This nanobody covers a patch of strands and neighboring loops on an archaeal zinc finger ZPR1-type domain-containing protein, a surface that mixes hydrophobic, polar and acidic side chains. All structures and outcomes here are computed, and only experiments could confirm them.

Target: MDSIKNQKCPFCLKNSATLSEDEKNIKEVGKVFILKLKCDACGINTQEVEIEGNKKPKVEFKVKNQNDLKKQIIKSSSAIIKIPELKISIKPTENSVGDITTVQEFIDNLIKYIQETNEISSNEYKKSEKLLDELDAAKENNGNITLIIEDKEGNSAIV

Starting nanobody: QVQLVESGGSLVQPGGSLRLSCAASGRTFRIAAMGWFRQAPGKEREFVAAINWIDDSTNYADSAKGRFTLSRDNTKNTVYLQMNSLKPDDTAVYYCAALTNSLEGGRLVFYVYWGQGTQVTVSS

The two are predicted to dock like this:
């Protein structure tokens, strides 16, 4: 990881920004760059990922077993992630960042998100509970889900 | 590509309060931060306050701490600056700004969008 501190922040213009670059060589993908900006004065904090080599605008991966949970998801901030068996489509928002996680971390984060947004009527709670059960089943090798990533710039992968 | 519309600037007496708002719109925007800057006559534009768009944390210039509060409307891409205990030195044109980023050739490239400004005058 290389970082350069005390750089001029592009927002507040103070010399309080840290630019960071991490390079990873990931089997079957090649070089992946993780680029970060953090400013201690104005609080901006953002990151993005870029795949240098084999860019694929659509990636499909079935989660079938425990070893699949250890696979890595490389996701740019522009990526759409779908789980067709559960009729889930996760579109990028203004809060989206590029990141690298495991499949298990992705599923765990999705479970947490559903739990945190489930504040409401009994019908919505029951639908959320069913989704949570199916996500838990996928983690325990008792159900199959398919992860589809659509990324027009090709900076996403599952390996 | 991001358009910013400020409102709420007015004439107020010292010790008074004022609330500025800034609505962001546009076809595509991945906003890293939004915030407020100000420019008094004869002075350079200076940072006032910013909110991180990812975790909603806020940061303030020393001149604003304890008196100004920045908040966000999660549903409308709008930020608000609540200004209390206003002083004549707070007289300025207040600008909303948005920081966006994109990835170009292995580098983060940043764009800052500015509103047209709203005048705040604190008369003694």
């Amino acid at each position: 990881m290389d970082s350069i501190k005390n750089q001029k922040c592009p927002f507040c213009l103070k010399n309080s920004a840290t630019l960071s670059e991490d390079e990873k060589n990931i089997k079957e993908v090649g070089k992946v760059f993780i680029l970060k900006l953090k400013c201690d004065a104005c609080g901006i904090n953002t990151q993005e990922v870029e795949i240098e080599g084999n860019k694929k605008p659509k990636v499909e991966f079935k989660v079938k077993n425990q070893n699949d949970l250890k696979k890595q998801i490389i996701k740019s901030s522009s990526a759409i992630i779908k789980i067709p068996e559960l009729k889930i489509s996760i579109k990028p928002t203004e809060n989206s960042v590029g990141d690298i996680t495991t499949v298990q971390e992705f599923i765990d984060n999705l479970i947490k998100y559903i739990q945190e947004t489930n504040e409401i009527s009994s019908n919505e709670y029951k639908k959320s509970e069913k989704l949570l059960d199916e996500l838990d089943a996928a983690k325990e090798n008792n159900g199959n889900i398919t992860l589809i990533i659509e990324d027009k710039e090709g900076n996403s992968a599952i390996v | 590509q991001v358009q910013l519309v400020e409102s709420g600037g007015s004439l107020v007496q010292p010790g008074g309060s004022l609330r500025l708002s800034c609505a962001a719109s546009g076809r595509t925007f991945r906003i890293a931060a939004m915030g407020w800057f100000r420019q008094a006559p004869g002075k350079e534009r200076e940072f006032v306050a910013a909110i991180n768009w990812i975790d909603d944390s806020t940061n303030y210039a020393d001149s604003a701490k304890g008196r100004f509060t920045l908040s966000r409307d999660n549903t409308k891409n709008t930020v608000y600056l609540q200004m209390n205990s206003l002083k004549p030195d707070d007289t300025a044109v207040y600008y909303c700004a948005a920081l966006t980023n994109s990835l170009e050739g292995g580098r983060l490239v940043f764009y800052v969008y500015w509103g047209q400004g709203t005048q705040v005058t604190v008369s003694s």

Residues are numbered sequentially along each chain, not by an antibody scheme. Every substitution is in the nanobody, and each mutant is compared with its parent, the best design so far.

## Three aromatic or tiny residues

Q: G35 in CDR1 grazes target F11, W53 in CDR2 rests on target E94, and F110 in CDR3 packs against target P10 and L37. What do G35N, W53R and F110S do together?

A: The mutant ranks worse and is dropped. It has no reliable pose from which to read contacts. Losing the F110 ring or crowding target F11 could each be responsible.

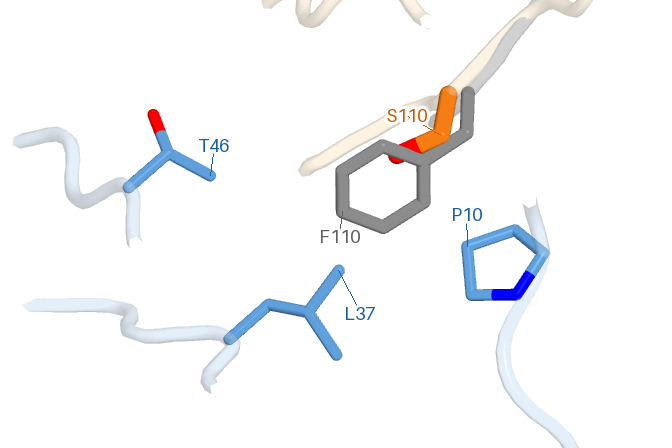
F110S, overlaid on the parent's pose near target P10, L37 and T46, with the old side chain gray, the new one orange and target residues blue. Throughout, dashed lines are the polar contacts of just the one model drawn; a bond that most other predictions lack is treated as absent in the text.

## Serine at 54

Q: I54 in CDR2 lies against target T46 and V97. How does I54S fare?

A: It is more likely to bind, by the model, and becomes the parent. Serine keeps only the V97 contact, while nanobody N52 gains a hydrogen bond to the backbone of target N45. A smaller side chain may let CDR2 settle differently, although some packing on target F11 and C12 is lost.

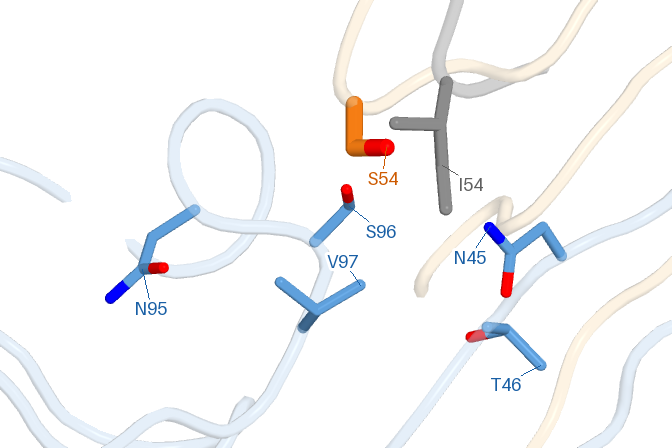
I54S beside target N45, T46 and V97.

## Positions 53, 103 and 104

Q: W53 now packs on target S96. In CDR3, L103 meets target E48 and E50, and E104 has no lasting partner. What about W53A, L103G and E104V?

A: The calculation favors the trio, and all three are kept. The new residues only brush the target, but the backbones of nanobody G105 and G106 gain hydrogen bonds to target E50. Removing bulk and a negative charge may help the loop approach this acidic patch, though no single substitution can take the credit.

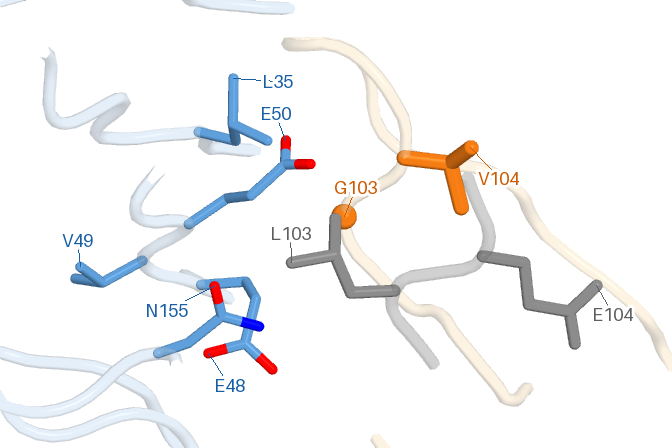
L103G and E104V near target L35, E48 and E50.

## Positions 57, 101 and 103

Q: S57 in CDR2 makes no steady contact, N101 in CDR3 grazes target T46 and E48, and G103 grazes target L35, E48 and E50. What follows from S57T, N101R and G103A?

A: This mutant scores above the parent and replaces it. R101 hydrogen-bonds to target T46 and the backbone of target S96, A103 packs on target E48 and E50, and T57 stays free. Framework R72 also gains a salt bridge to target E94 and a hydrogen bond to target N95. Arginine's ability to reach both a strand and a loop plausibly contributes.

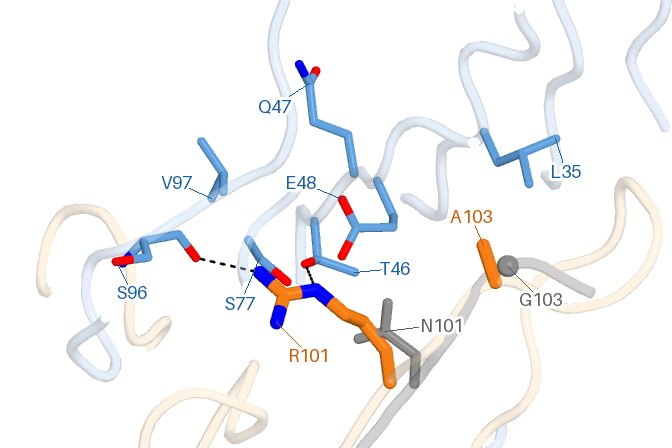
N101R and G103A with target T46, E48 and S96.

## Positions 53, 97 and 112

Q: A53 lightly touches target E94 and N95, while A97 and V112 in CDR3 both pack on target F11. How do A53L, A97L and V112W compare?

A: They rank worse, so the parent stays. L53 reaches target E94, L97 still meets F11, and W112 shifts to target P10, packing on it and hydrogen-bonding to its backbone. These added contacts do not explain the decline.

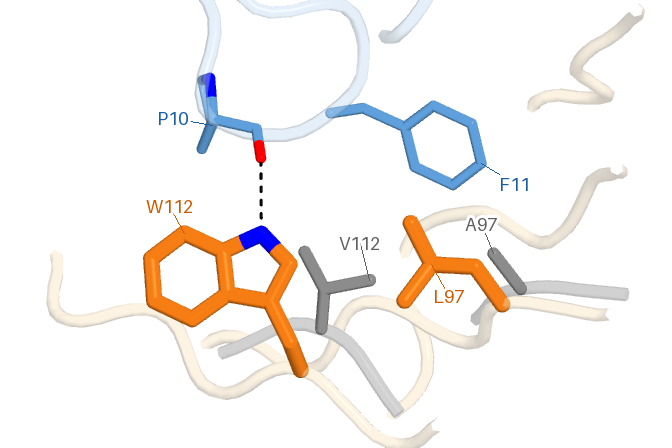
V112W and A97L beside target P10 and F11.

## Tyrosine at 99

Q: L99 in CDR3 sits against target P10 and F11. What happens with L99Y?

A: The mutant scores far below the parent and is discarded. The model cannot place it with confidence. Since this is the only substitution, the site probably suits leucine's shape and cannot accommodate a longer, rigid ring with a polar tip.

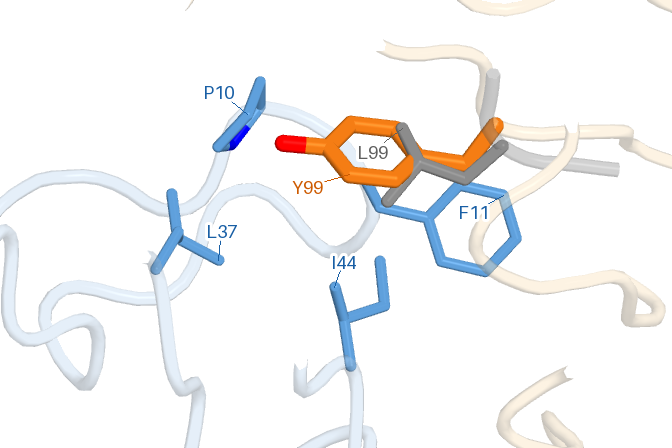
L99Y among target P10, F11, L37 and I44.

## Positions 101, 105 and 108

Q: Within CDR3, R101 bonds to target T46 and S96, the G105 backbone bonds to target E50, and L108 packs on target L35 and K36. What do R101F, G105K and L108I bring?

A: The set is strongly disfavored by the calculation and is left behind. F101 packs on target T46, E48 and S77 without arginine's hydrogen bonds. K105 keeps the backbone bond, and I108 holds L35 but loses K36. The missing bonds at 101 are a reasonable suspect.

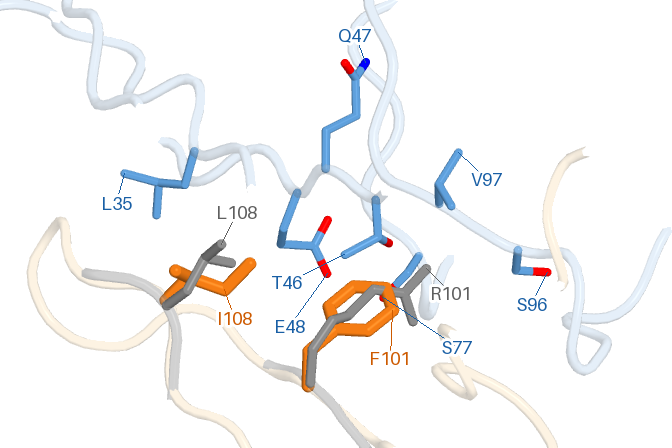
R101F and L108I with target L35, T46, E48 and S96.

## Positions 54, 105 and 112

Q: S54 now skims target N45, E94, N95 and V97, G105 bonds to target E50, and V112 touches target F11. What is the effect of S54A, G105R and V112T?

A: The mutant ranks about level with the parent, which is retained. All three contact patterns persist. Alanine and threonine are close in size to what they replace, and the bond at 105 uses the backbone, which may explain the tolerance.

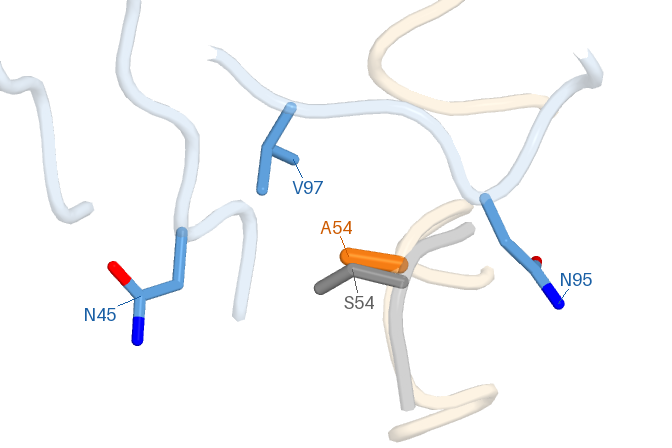
S54A near target N45, N95 and V97.

## Isoleucine at 109

Q: V109 in CDR3 has no regular contact with the target. Where does V109I land?

A: It scores about the same and is not adopted. Isoleucine finds no partner either, so its extra carbon probably has little to act on.

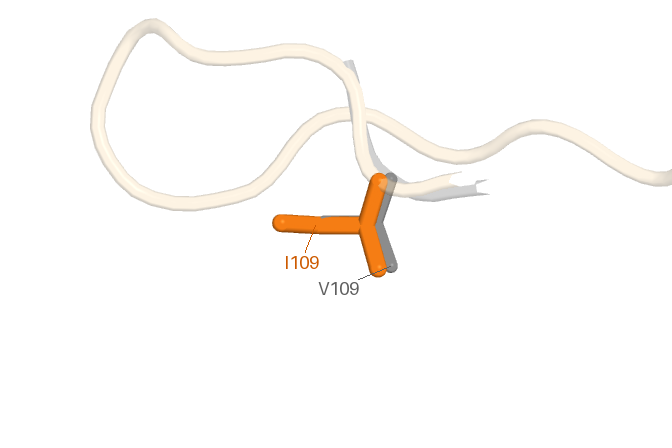
V109I, with no target residue close enough to draw.

## Positions 35, 103 and 110

Q: Nanobody G35 grazes target F11, A103 rests on target E48 and E50, and F110 covers target P10 and L37. What comes of G35L, A103N and F110M?

A: The mutant is far less likely to bind, by the model, and the parent stands. No dependable pose emerges. As in the first mutant, glycine 35 and phenylalanine 110 are both replaced, which suggests that at least one matters without showing which.

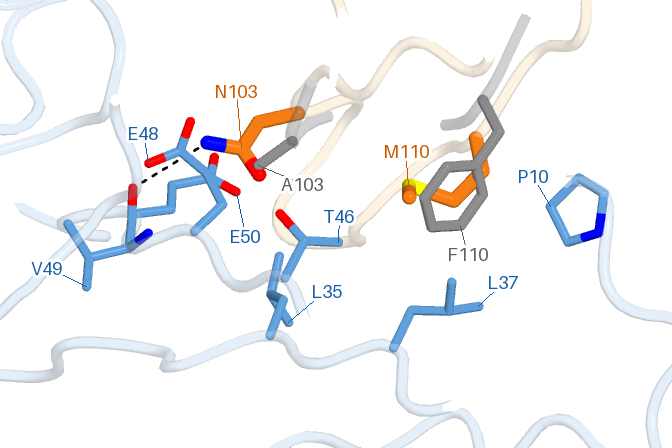
A103N and F110M near target P10, L37, E48 and E50.

## Positions 97, 103 and 106

Q: A97 packs on target F11, A103 on target E48 and E50, and the G106 backbone bonds to target E50. How does the model treat A97V, A103R and G106L?

A: It ranks them far worse, and none is kept. V97 still meets F11, and R103 forms salt bridges to target E50 and E153. L106 packs on target F33 and E50, but the backbone bonds from 105 and 106 both disappear, as does the contact between nanobody V112 and F11. The new salt bridges may not make up for disturbing a glycine-rich turn.

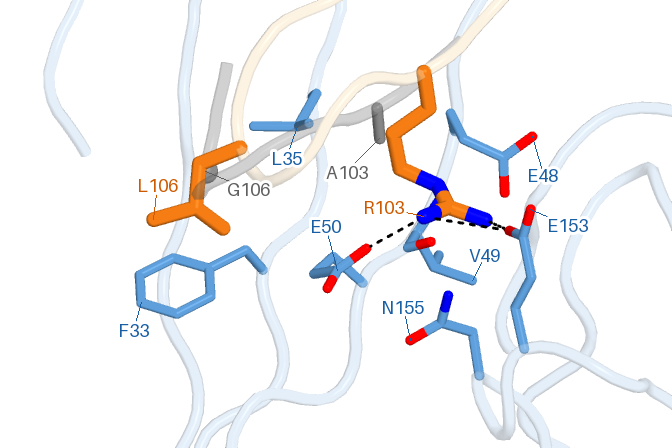
A103R and G106L with target F33, E48, E50 and E153.

## Positions 32, 54 and 59

Q: A32 in CDR1 touches target T46. In CDR2, S54 lies near target N45, E94, N95 and V97, and N59 packs on target C42 and G43. What about A32Y, S54P and N59Y?

A: This combination falls far below the parent in score and is set aside. Y32 adds a hydrogen bond to target E48, P54 engages target N95 and V97, and Y59 keeps the same partners. Meanwhile, nanobody F29 leaves target S78 and P92, and nanobody R30 loses its salt bridge to target E153. That rearrangement of CDR1 may outweigh the gains.

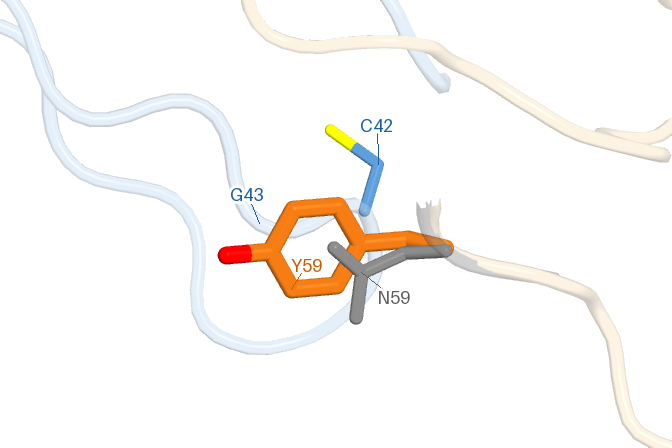
N59Y beside target C42 and G43, with the parent overlaid on the mutant's pose.

## Positions 31, 107 and 108

Q: I31 in CDR1 brushes target E94, R107 in CDR3 brushes target E21, L35 and E50, and L108 packs on target L35 and K36. How do I31L, R107K and L108V fare?

A: The calculation heavily disfavors them, leaving the parent in place. L31 gains a backbone bond with E94, K107 only grazes E50, and V108 trades K36 for target E48 and E50. Nanobody F29 and R30 lose the same contacts as in the previous mutant, so even these conservative swaps may shift the fit.

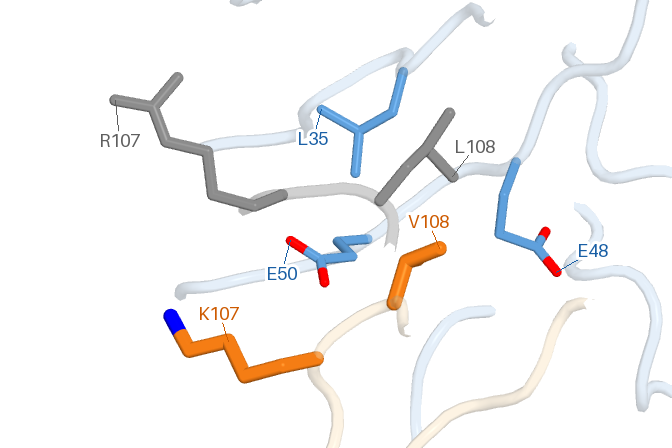
L108V and R107K near target L35, E48 and E50, with the parent overlaid on the mutant's pose.

## Tryptophan at 101

Q: R101 hydrogen-bonds to target T46 and the S96 backbone. What does R101W do alone?

A: It is less likely to bind, by the model, and is not kept. The ring packs on target E48 and S77, but both hydrogen bonds vanish. Aromatic packing seems an incomplete replacement for arginine at this polar site.

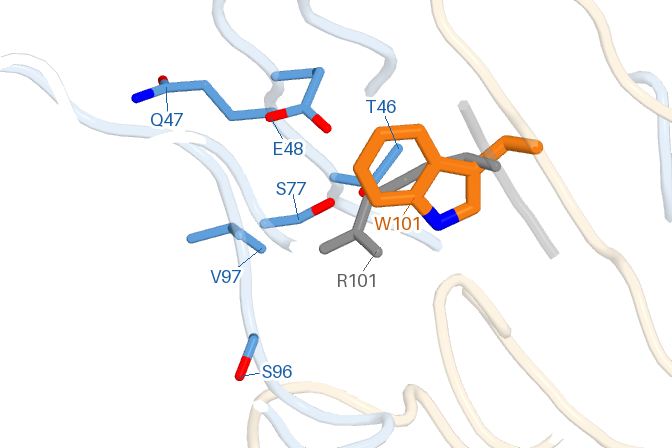
R101W with target T46, E48, S77 and S96.

## Proline at 101

Q: With R101 again linking target T46 and S96, what is the effect of R101P?

A: The mutant ranks far worse, so arginine stays. Proline merely packs on T46. Nanobody R30 takes over the bonds to T46 and S96 but gives up target E153, and nanobody F29 loses target S78 and P92. Proline probably costs both arginine's reach and some loop flexibility.

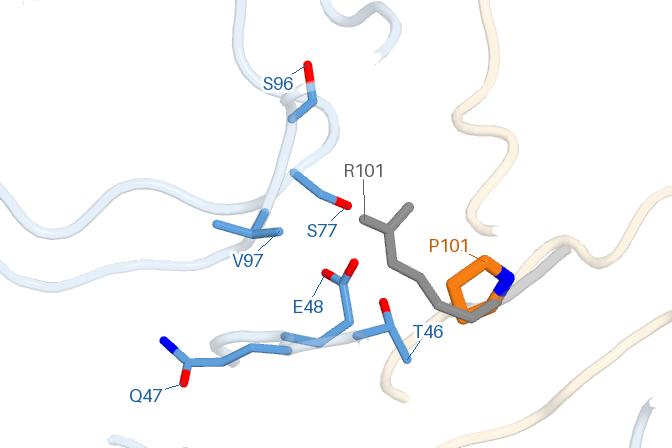
R101P near target T46, E48 and S96.

## What this target wants

The best design comes from the fourth mutant and carries W53A, I54S, S57T, N101R, L103A and E104V. It ranks far better than the start, and its predicted interface is moderately confident.

Final nanobody: QVQLVESGGSLVQPGGSLRLSCAASGRTFRIAAMGWFRQAPGKEREFVAAINASDDTTNYADSAKGRFTLSRDNTKNTVYLQMNSLKPDDTAVYYCAALTRSAVGGRLVFYVYWGQGTQVTVSS

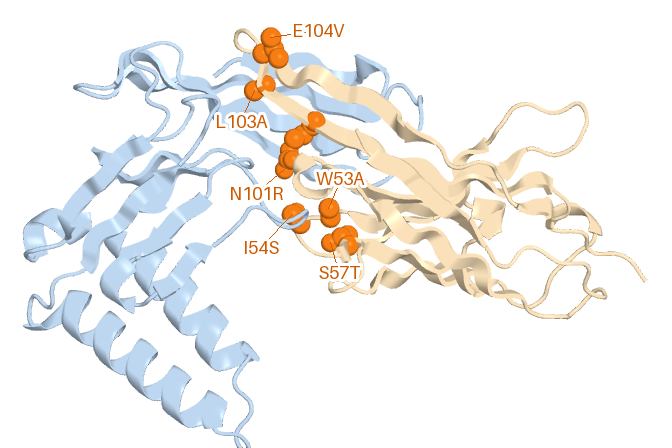
The final complex, with the target pale blue, the nanobody pale orange and side chains that differ from the start as orange spheres.

The predictions favor a snug hydrophobic surround for target P10, F11 and C12, supplied by nanobody F37, F47, A50, A97, L99, F110 and V112, with L108 covering target L35 and K36. They favor arginine at 101, bonding to target T46 and S96, and a small residue at 54. Alanine at 103 and glycines at 105 and 106 fit against target E50, although 105 appears to tolerate arginine. On the loop side, nanobody F29 packs on target S78 and P92, while nanobody R30 and R72 pair with target E153 and E94, respectively.

The clearest things to avoid are tyrosine at 99 and tryptophan or proline at 101, each disfavored on its own. Grouped substitutions also advise caution about enlarging nanobody residues 35, 97 or 106, replacing F110 or L108, or displacing CDR1. Additional contacts alone do not make a design more likely to bind in these predictions.